Engineer: The target is a lipoprotein from Scytonemataceae, and the sequence used may be only one domain of it. The binder is a nanobody, numbered sequentially along its chain.

Target sequence: MVSVKKSLCLNYAIALLYLLTSCSVPYQTVRIKDVRKLENINISKASSQGNIHSISIRGTGKLDGTANIGLIVDGKLYKSEKAHNSINFKWDNDWYSNTAVIRYSPIDVKSGELTIDYRFHN

Starting nanobody: QVQLQESGGGLVQPGGSLRLSCAASGSLSSIFQIGWYRQVPGKERELVATIIGETDPNFADSARGRFTISRGNAKNTVYLQMNNLKPEDTAVYYCWSVGLTPSGEETWGQGTQVTVSS

The predicted pose of the binder on its target:
Amino acid sequence: MVSVKKSLCLNYAIALLYLLTSCSVPYQTVRIKDVRKLENINISKASSQGNIHSISIRGTGKLDGTANIGLIVDGKLYKSEKAHNSINFKWDNDWYSNTAVIRYSPIDVKSGELTIDYRFHN
Amino acid sequence: QVQLQESGGGLVQPGGSLRLSCAASGSLSSIFQIGWYRQVPGKERELVATIIGETDPNFADSARGRFTISRGNAKNTVYLQMNNLKPEDTAVYYCWSVGLTPSGEETWGQGTQVTVSS
Repeated sequence: MVSVKKSLCLNYAIALLYLLTSCSVPYQTVRIKDVRKLENINISKASSQGNIHSISIRGTGKLDGTANIGLIVDGKLYKSEKAHNSINFKWDNDWYSNTAVIRYSPIDVKSGELTIDYRFHN
Repeated sequence: QVQLQESGGGLVQPGGSLRLSCAASGSLSSIFQIGWYRQVPGKERELVATIIGETDPNFADSARGRFTISRGNAKNTVYLQMNNLKPEDTAVYYCWSVGLTPSGEETWGQGTQVTVSS
């Protein structure tokens, strides 16, 4: 009985520790305020993070129209994505800056919603 | 600081063509996006055509297939070729740009009138 309880407690503690240690900084979420207007989104690492080595960016949403989403670093356009109708894009890139700029540029958008989720990785 | 100057507007009959020019001056290396908006009095400005970075041109539905946008040799001039013009294309056309700075400052030209009328 004691051995079984100790074994169960150890397995529960290992699972709990795994959950705690496997949790990186969670994705941060930004909703585009008005999909008909240009919007600049300045993002940065969490203050608790050390050196950054990569970035993950996810775009999800739905647009009645077409927009462009640009990723800007150090005053240069690093990459962009044309977003049309049903939006589901992923960017996973080497990244060494503590910051990034995401620029939403509507071309011909009547309505919709767009959410950007991001995570810096140390 | 970027400055924008439009030219090429005027009066044209339905089915005709016009070529608008936009000359950009100042800190040209700071341009992220450049293009054309138009405005009918009493309505909001609407995007017509744009070039973002070095990507393919982007067009509003109303312009697709009739208008083309291109850069000049020095990439500091943008042209809007408008073909098969319709009365609903009557508007003030503005050259517009967005800088590469984190703030993404917008710059507008003074506008050039395009009138499509019999």

Analyst: Everything here, structures and outcomes alike, is computed rather than measured: binding is predicted from how a model scores the interface.

Engineer: Start with T101→E in CDR3. T101 forms a hydrogen bond to the target's R103 through its backbone. Does the variant bind more tightly or more loosely than the starting design?

Analyst: More tightly, by prediction, so E101 is carried forward. The backbone bond to R103 remains, and the binder's L100 now also reaches the target's L77. No salt bridge appears, so the contacts don't fully explain the gain; a negative charge near the basic R103 may help.

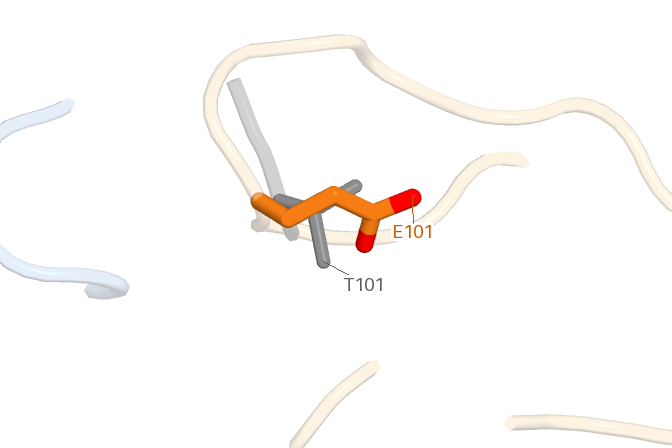
Close-up of T101→E, with the old side chain gray and the new one orange; no target residue is close enough to be drawn in blue. These views use one predicted model apiece and draw its polar contacts as dashes; the text follows the consensus of the predictions, so the two can differ.

Engineer: Next is F32→A in CDR1, on the best design so far. F32 lies against I72, L77 and R103 of the target. Is this a favorable change?

Analyst: No, it is predicted to be strongly unfavorable, and F32 stays. The model no longer settles on a reliable placement for the binder, so there are no new contacts to interpret. Alanine is probably too small to replace the phenylalanine's contact surface.

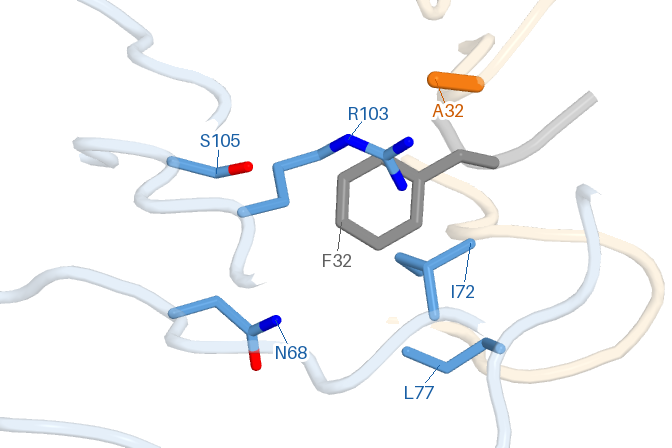
Close-up of F32→A, with the target's N68, I72, L77, R103 and S105 drawn.

Engineer: In CDR2, I52 rests against the target's N68. Does I52→H enhance binding?

Analyst: No, the predicted effect is a large reduction, so I52 is kept. H52 still touches N68, and the binder's F32 picks up G70, but L100 loses its contact with the target's K76. A likely reason is that histidine's polar ring is a poor substitute for a compact, greasy side chain.

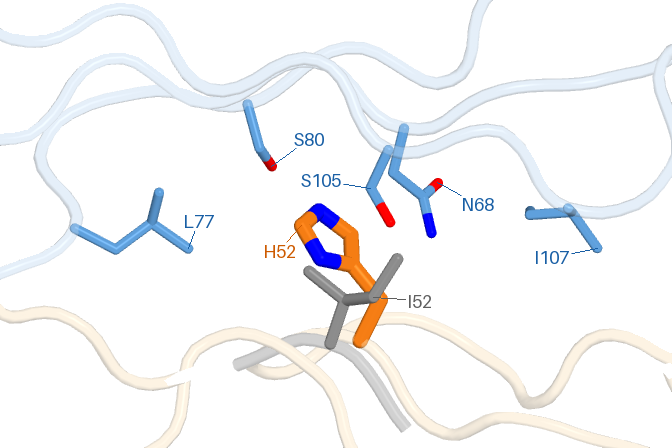
Close-up of I52→H, with the target's N68, L77, S80, S105 and I107 drawn.

Engineer: Also in CDR2, N58 sits against the target's I107. Rate N58→Y as positive, negative or null for affinity.

Analyst: Positive, according to the model, and Y58 joins E101 in the best design so far. Y58 covers T66, I107 and D108 of the target. Elsewhere, F32 trades I72 for N68, I69 and G70, and the binder's D61 no longer sits close to the target's D108, which carries the same charge. The larger aromatic side chain probably helps by covering more of the target.

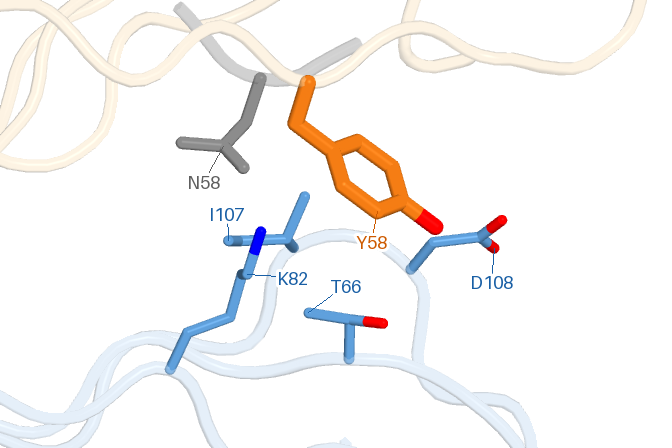
Close-up of N58→Y, with the target's T66, K82, I107 and D108 drawn.

Engineer: Back to CDR1 with F32→L. F32 now touches N68, I69, G70, L77, R103 and S105 of the target. Is predicted binding increased, decreased or unchanged?

Analyst: Decreased, and by a wide margin; the substitution is dropped. Once more the model finds no dependable placement. Leucine is greasy but not aromatic, which suggests that hydrophobic character alone is not enough here.

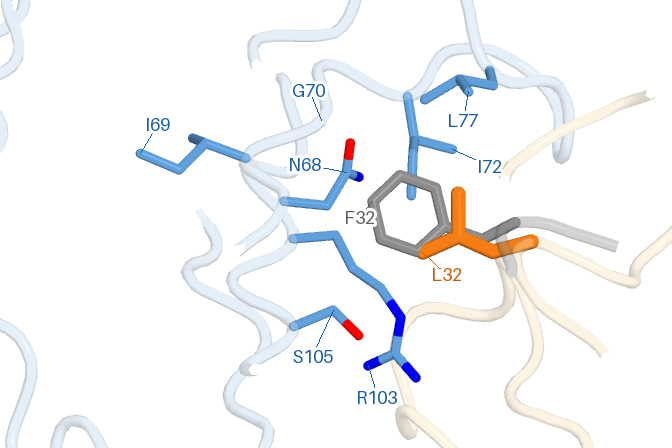
Close-up of F32→L, with the target's N68, I69, G70, I72, L77, R103 and S105 drawn.

Engineer: Its neighbor Q33 hydrogen-bonds to the target's N68 and S105 and also lies against N68 and I107. Does the Q33→A variant bind more tightly or more loosely than the best design so far?

Analyst: More loosely, the model predicts, so Q33 remains. A33 makes no lasting contact with the target. The binder's Y37 gains a hydrogen bond to the backbone of I107, but that evidently doesn't compensate. Alanine cannot replace the polar bonds of the glutamine side chain, which probably accounts for the loss.

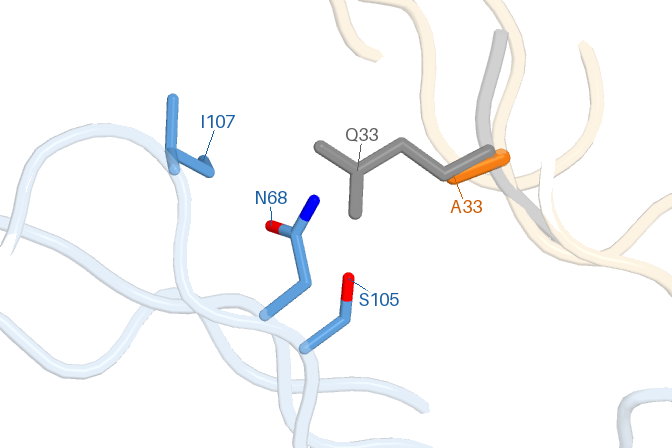
Close-up of Q33→A, with the target's N68, S105 and I107 drawn.

Engineer: D56 in CDR2 forms a salt bridge with the target's K82. Is D56→W a favorable substitution?

Analyst: It is expected to be unfavorable, and D56 stays. W56 finds no stable partner on the target, and I52 also loses its contact with K82. The simplest reading is that an uncharged ring cannot replace the attraction between aspartate and lysine.

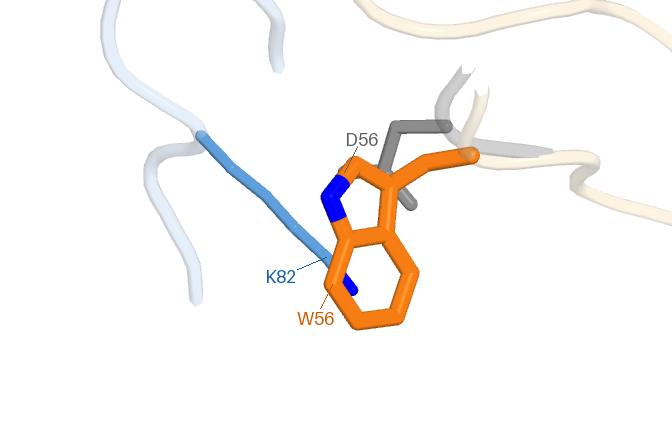
Close-up of D56→W, with the target's K82 drawn.

Engineer: S103 in CDR3 uses its backbone to hydrogen-bond to the target's N40. Does S103→T enhance binding?

Analyst: No, predicted binding is essentially unaltered, and S103 is retained. T103 makes the same backbone bond. Since the side chain isn't what holds N40, a small change there plausibly matters little.

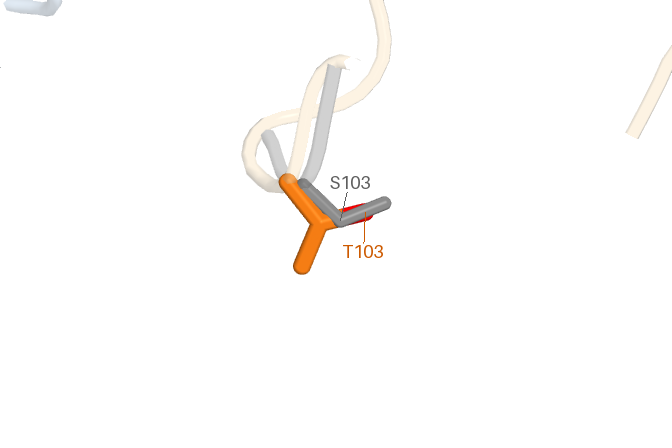
Close-up of S103→T, with no target residue close enough to be drawn.

Engineer: The next residue, G104, comes only marginally within reach of L38, N40 and R103 on the target. Rate G104→Q for affinity: positive, negative or null?

Analyst: Negative, as modelled, so G104 stays. Q104 is only marginally near L38 and R103. The backbone bond to N40 passes from S103 to P102, which gives up its own bond to R103, and Q33 loses its bond to S105. Y58 does gain a hydrogen bond to T66. Adding a side chain where glycine has none may disturb how this loop sits.

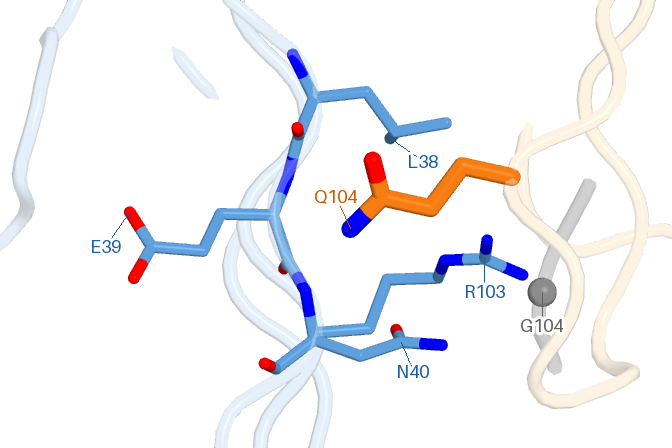
Close-up of G104→Q, with the target's L38, E39, N40 and R103 drawn.

Engineer: Y58 now covers the target's T66, I107 and D108. How would you classify the effect of Y58→L: increased, decreased or unchanged binding?

Analyst: Decreased, with a large predicted drop, so Y58 is kept. L58 touches only I107, and the whole binder shifts on the target. F32 loses N68, I69 and G70, while D61 returns to the neighborhood of the like-charged D108. Leucine lacks tyrosine's aromatic ring and its polar end, and probably covers too little here.

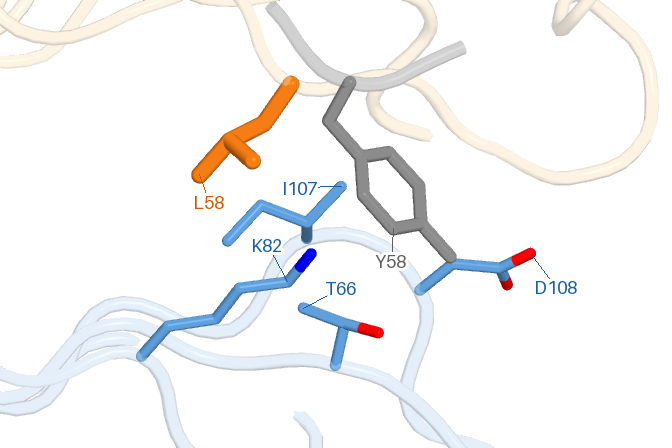
Close-up of Y58→L, with the target's T66, K82, I107 and D108 drawn.

Engineer: I52 currently contacts N68, K82 and I107 of the target. Does I52→F give tighter or looser binding than the best design so far?

Analyst: Much looser, by prediction, and the substitution is not kept. F52 reaches N68, L77 and S80 but leaves K82 and I107. F32 loses N68 and I69, and Q33 loses its bond to N68. The larger ring is probably too bulky for this spot and displaces its neighbors.

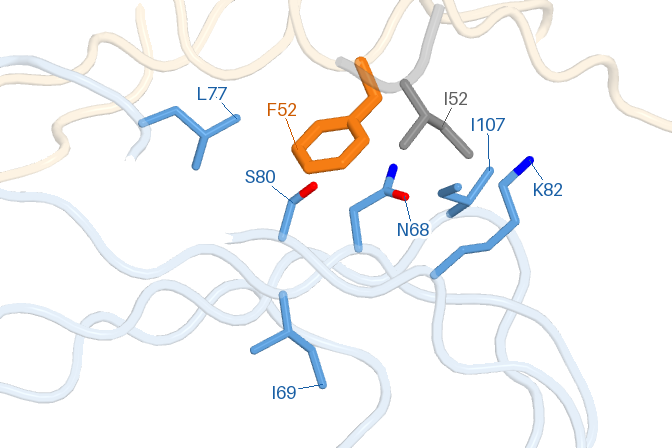
Close-up of I52→F, with the target's N68, I69, L77, S80, K82 and I107 drawn.

Engineer: Take G104 again, still at the margin of L38, N40 and R103 on the target. Is G104→P favorable?

Analyst: The prediction is unfavorable, so the glycine stays. P104 makes fuller contact with N40 and R103, yet S103 loses its backbone bond to N40, P102 forms one instead, and E106 comes away from L38. Proline is rigid where glycine is flexible, which may force the loop into a less suitable shape.

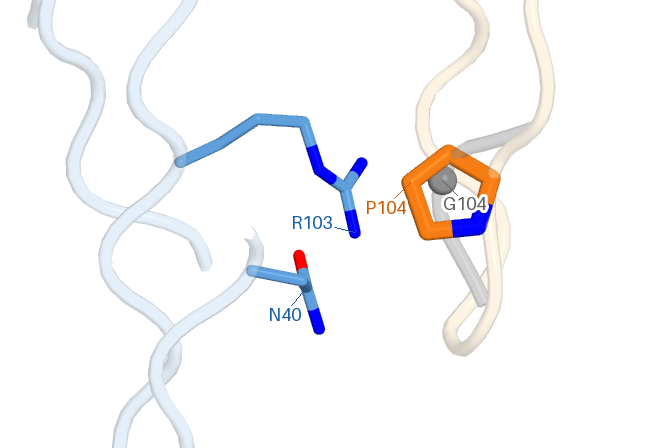
Close-up of G104→P, with the target's N40 and R103 drawn.

Engineer: F32 still touches N68, I69, G70, L77, R103 and S105 on the target. Does F32→V enhance binding?

Analyst: No, a severe reduction is predicted, and F32 remains. The model cannot place this variant reliably either. Valine is smaller and has no ring, so it probably cannot fill the role of phenylalanine.

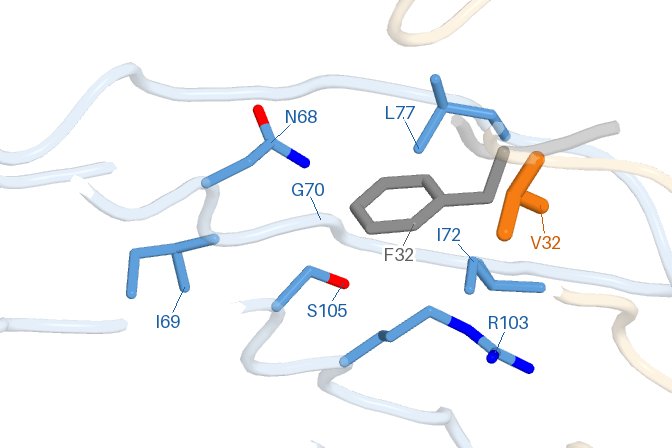
Close-up of F32→V, with the target's N68, I69, G70, I72, L77, R103 and S105 drawn.

Engineer: Return to Q33, which hydrogen-bonds to the target's N68 and S105 and lies against N68 and I107. Is Q33→N positive, negative or null for affinity?

Analyst: Positive, the model suggests, so N33 joins E101 and Y58 in the best design so far. N33 keeps both hydrogen bonds while giving up the looser contact with N68 and I107. Y37 now bonds to the backbone of I107, L47 reaches D108, and Y58 bonds to T66. The shorter side chain, with the same amide group, may let these neighbors settle closer.

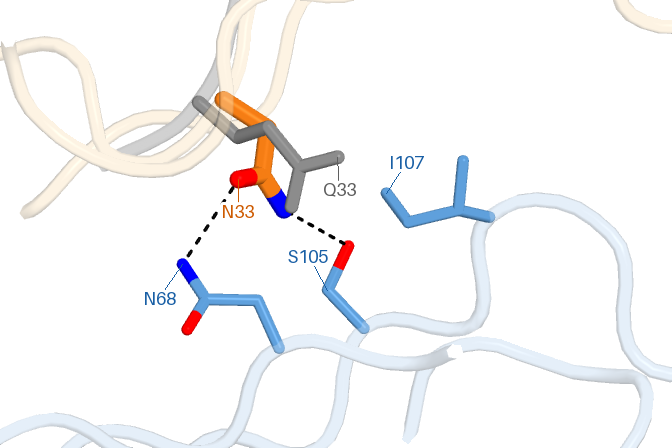
Close-up of Q33→N, with the target's N68, S105 and I107 drawn.

Engineer: G99 in CDR3 hydrogen-bonds to the target's R103 through its backbone. With G99→Y, is binding increased, decreased or unchanged?

Analyst: Decreased, in the model's estimate, so G99 stays. Y99 keeps the backbone bond, and no other contact changes, so the contacts don't explain the loss. A bulky side chain in place of glycine may strain the loop.

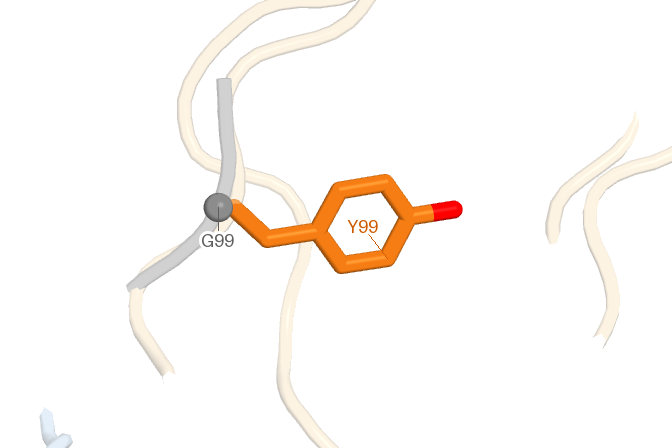
Close-up of G99→Y, with no target residue close enough to be drawn.

Engineer: E105, near the end of CDR3, only grazes the target's L38. Does E105→T bind more tightly or more loosely than the best design so far?

Analyst: Neither; predicted binding is about the same, and E105 is retained. T105 only grazes L38 too. A side chain with so little contact probably contributes little.

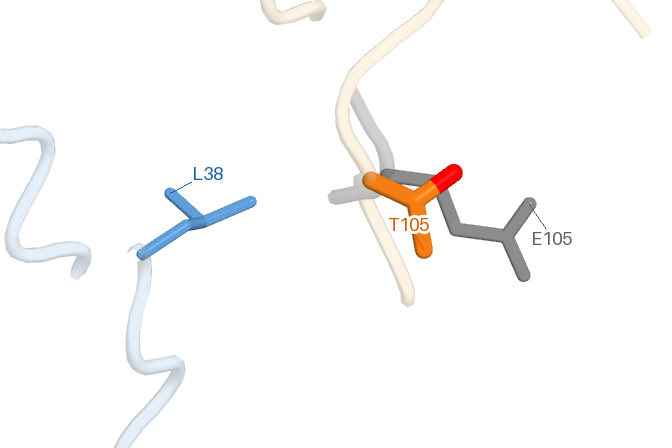
Close-up of E105→T, with the target's L38 drawn.

Engineer: I52 lies against N68, K82 and I107 of the target. Is I52→L a favorable change?

Analyst: It is predicted to be neutral, and I52 is kept. L52 touches the same three residues. Leucine matches isoleucine in size and greasiness, which likely explains the tie.

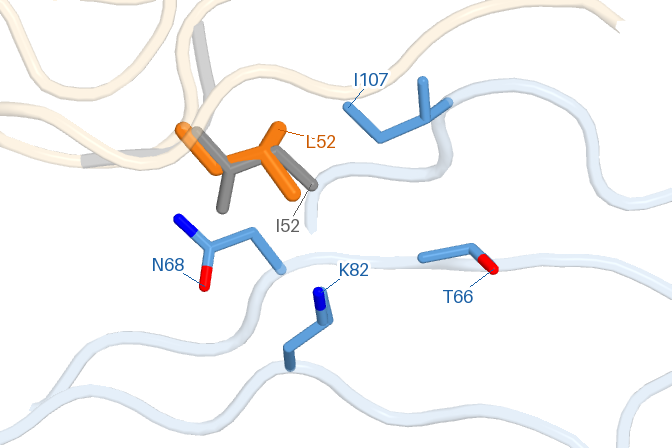
Close-up of I52→L, with the target's T66, N68, K82 and I107 drawn.

Engineer: S103→T was tested before N33 was in place. On the present best design, where S103 still bonds to N40 through its backbone, does it enhance binding?

Analyst: No, binding is again predicted to be nearly unaltered, so S103 stays. T103 keeps the bond to N40. L100 loses a backbone bond to the target's R103, but without a visible cost in the prediction.

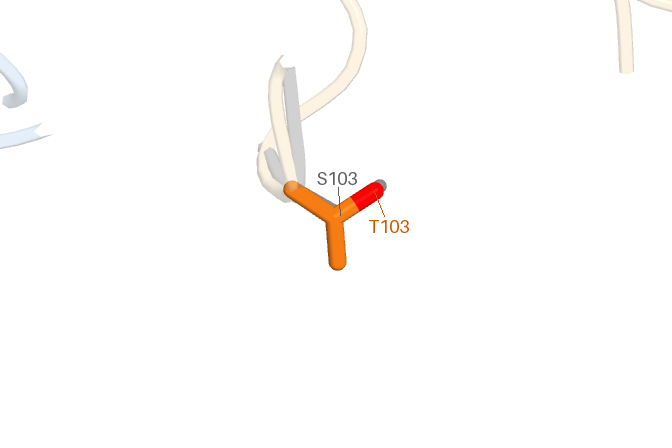
Close-up of S103→T on the design carrying N33, with no target residue close enough to be drawn.

Engineer: Which design is the overall best?

Analyst: The one carrying T101→E, N58→Y and Q33→N, predicted to bind far better than the starting nanobody.

Final design: QVQLQESGGGLVQPGGSLRLSCAASGSLSSIFNIGWYRQVPGKERELVATIIGETDPYFADSARGRFTISRGNAKNTVYLQMNNLKPEDTAVYYCWSVGLEPSGEETWGQGTQVTVSS

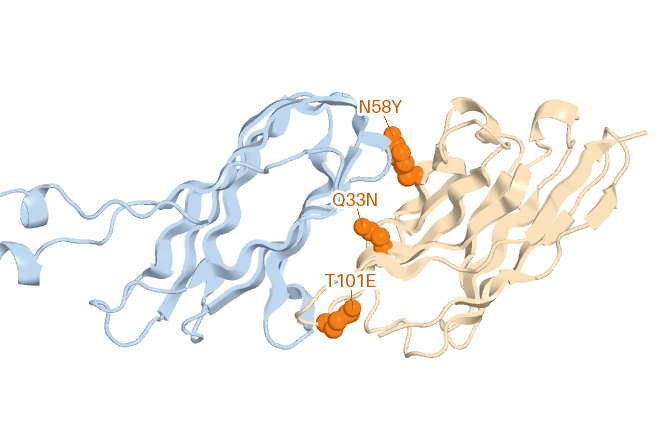
The whole final complex, with the target pale blue, the binder pale orange, and the side chains that differ from the start shown as orange spheres.

Engineer: So what does this target want from a binder?

Analyst: The predictions favor an aromatic anchor at position 32, set against the target's N68, I69, G70, L77 and R103. Alanine, valine and leucine all fail badly there, so F32 is the residue to protect. Position 52 wants a mid-sized aliphatic side chain: isoleucine and leucine do equally well, while histidine and phenylalanine are both heavily penalized.

At position 58, tyrosine is favored for its reach over T66, I107 and D108; asparagine does less well, and leucine loses badly to tyrosine. Position 33 wants a side chain that can hydrogen-bond to N68 and S105, with asparagine ahead of glutamine and alanine behind both. Position 56 should keep its negative charge facing the target's K82, at least in preference to tryptophan.

In CDR3, the backbone does much of the work, bonding to R103 and N40. Glutamate is favored over threonine at 101, though the reason is uncertain. Glycine is the safer choice at 99 and 104, since every replacement tried there is predicted to weaken binding. Positions 103 and 105 accept threonine without gain or loss, so they offer little leverage.

What to avoid, then, is shrinking the aromatic anchor, putting a ring at 52, giving up the charge at 56, or adding bulk at the CDR3 glycines. Keeping negative charge away from the target's D108 also looks sensible, but no substitution tests that on its own.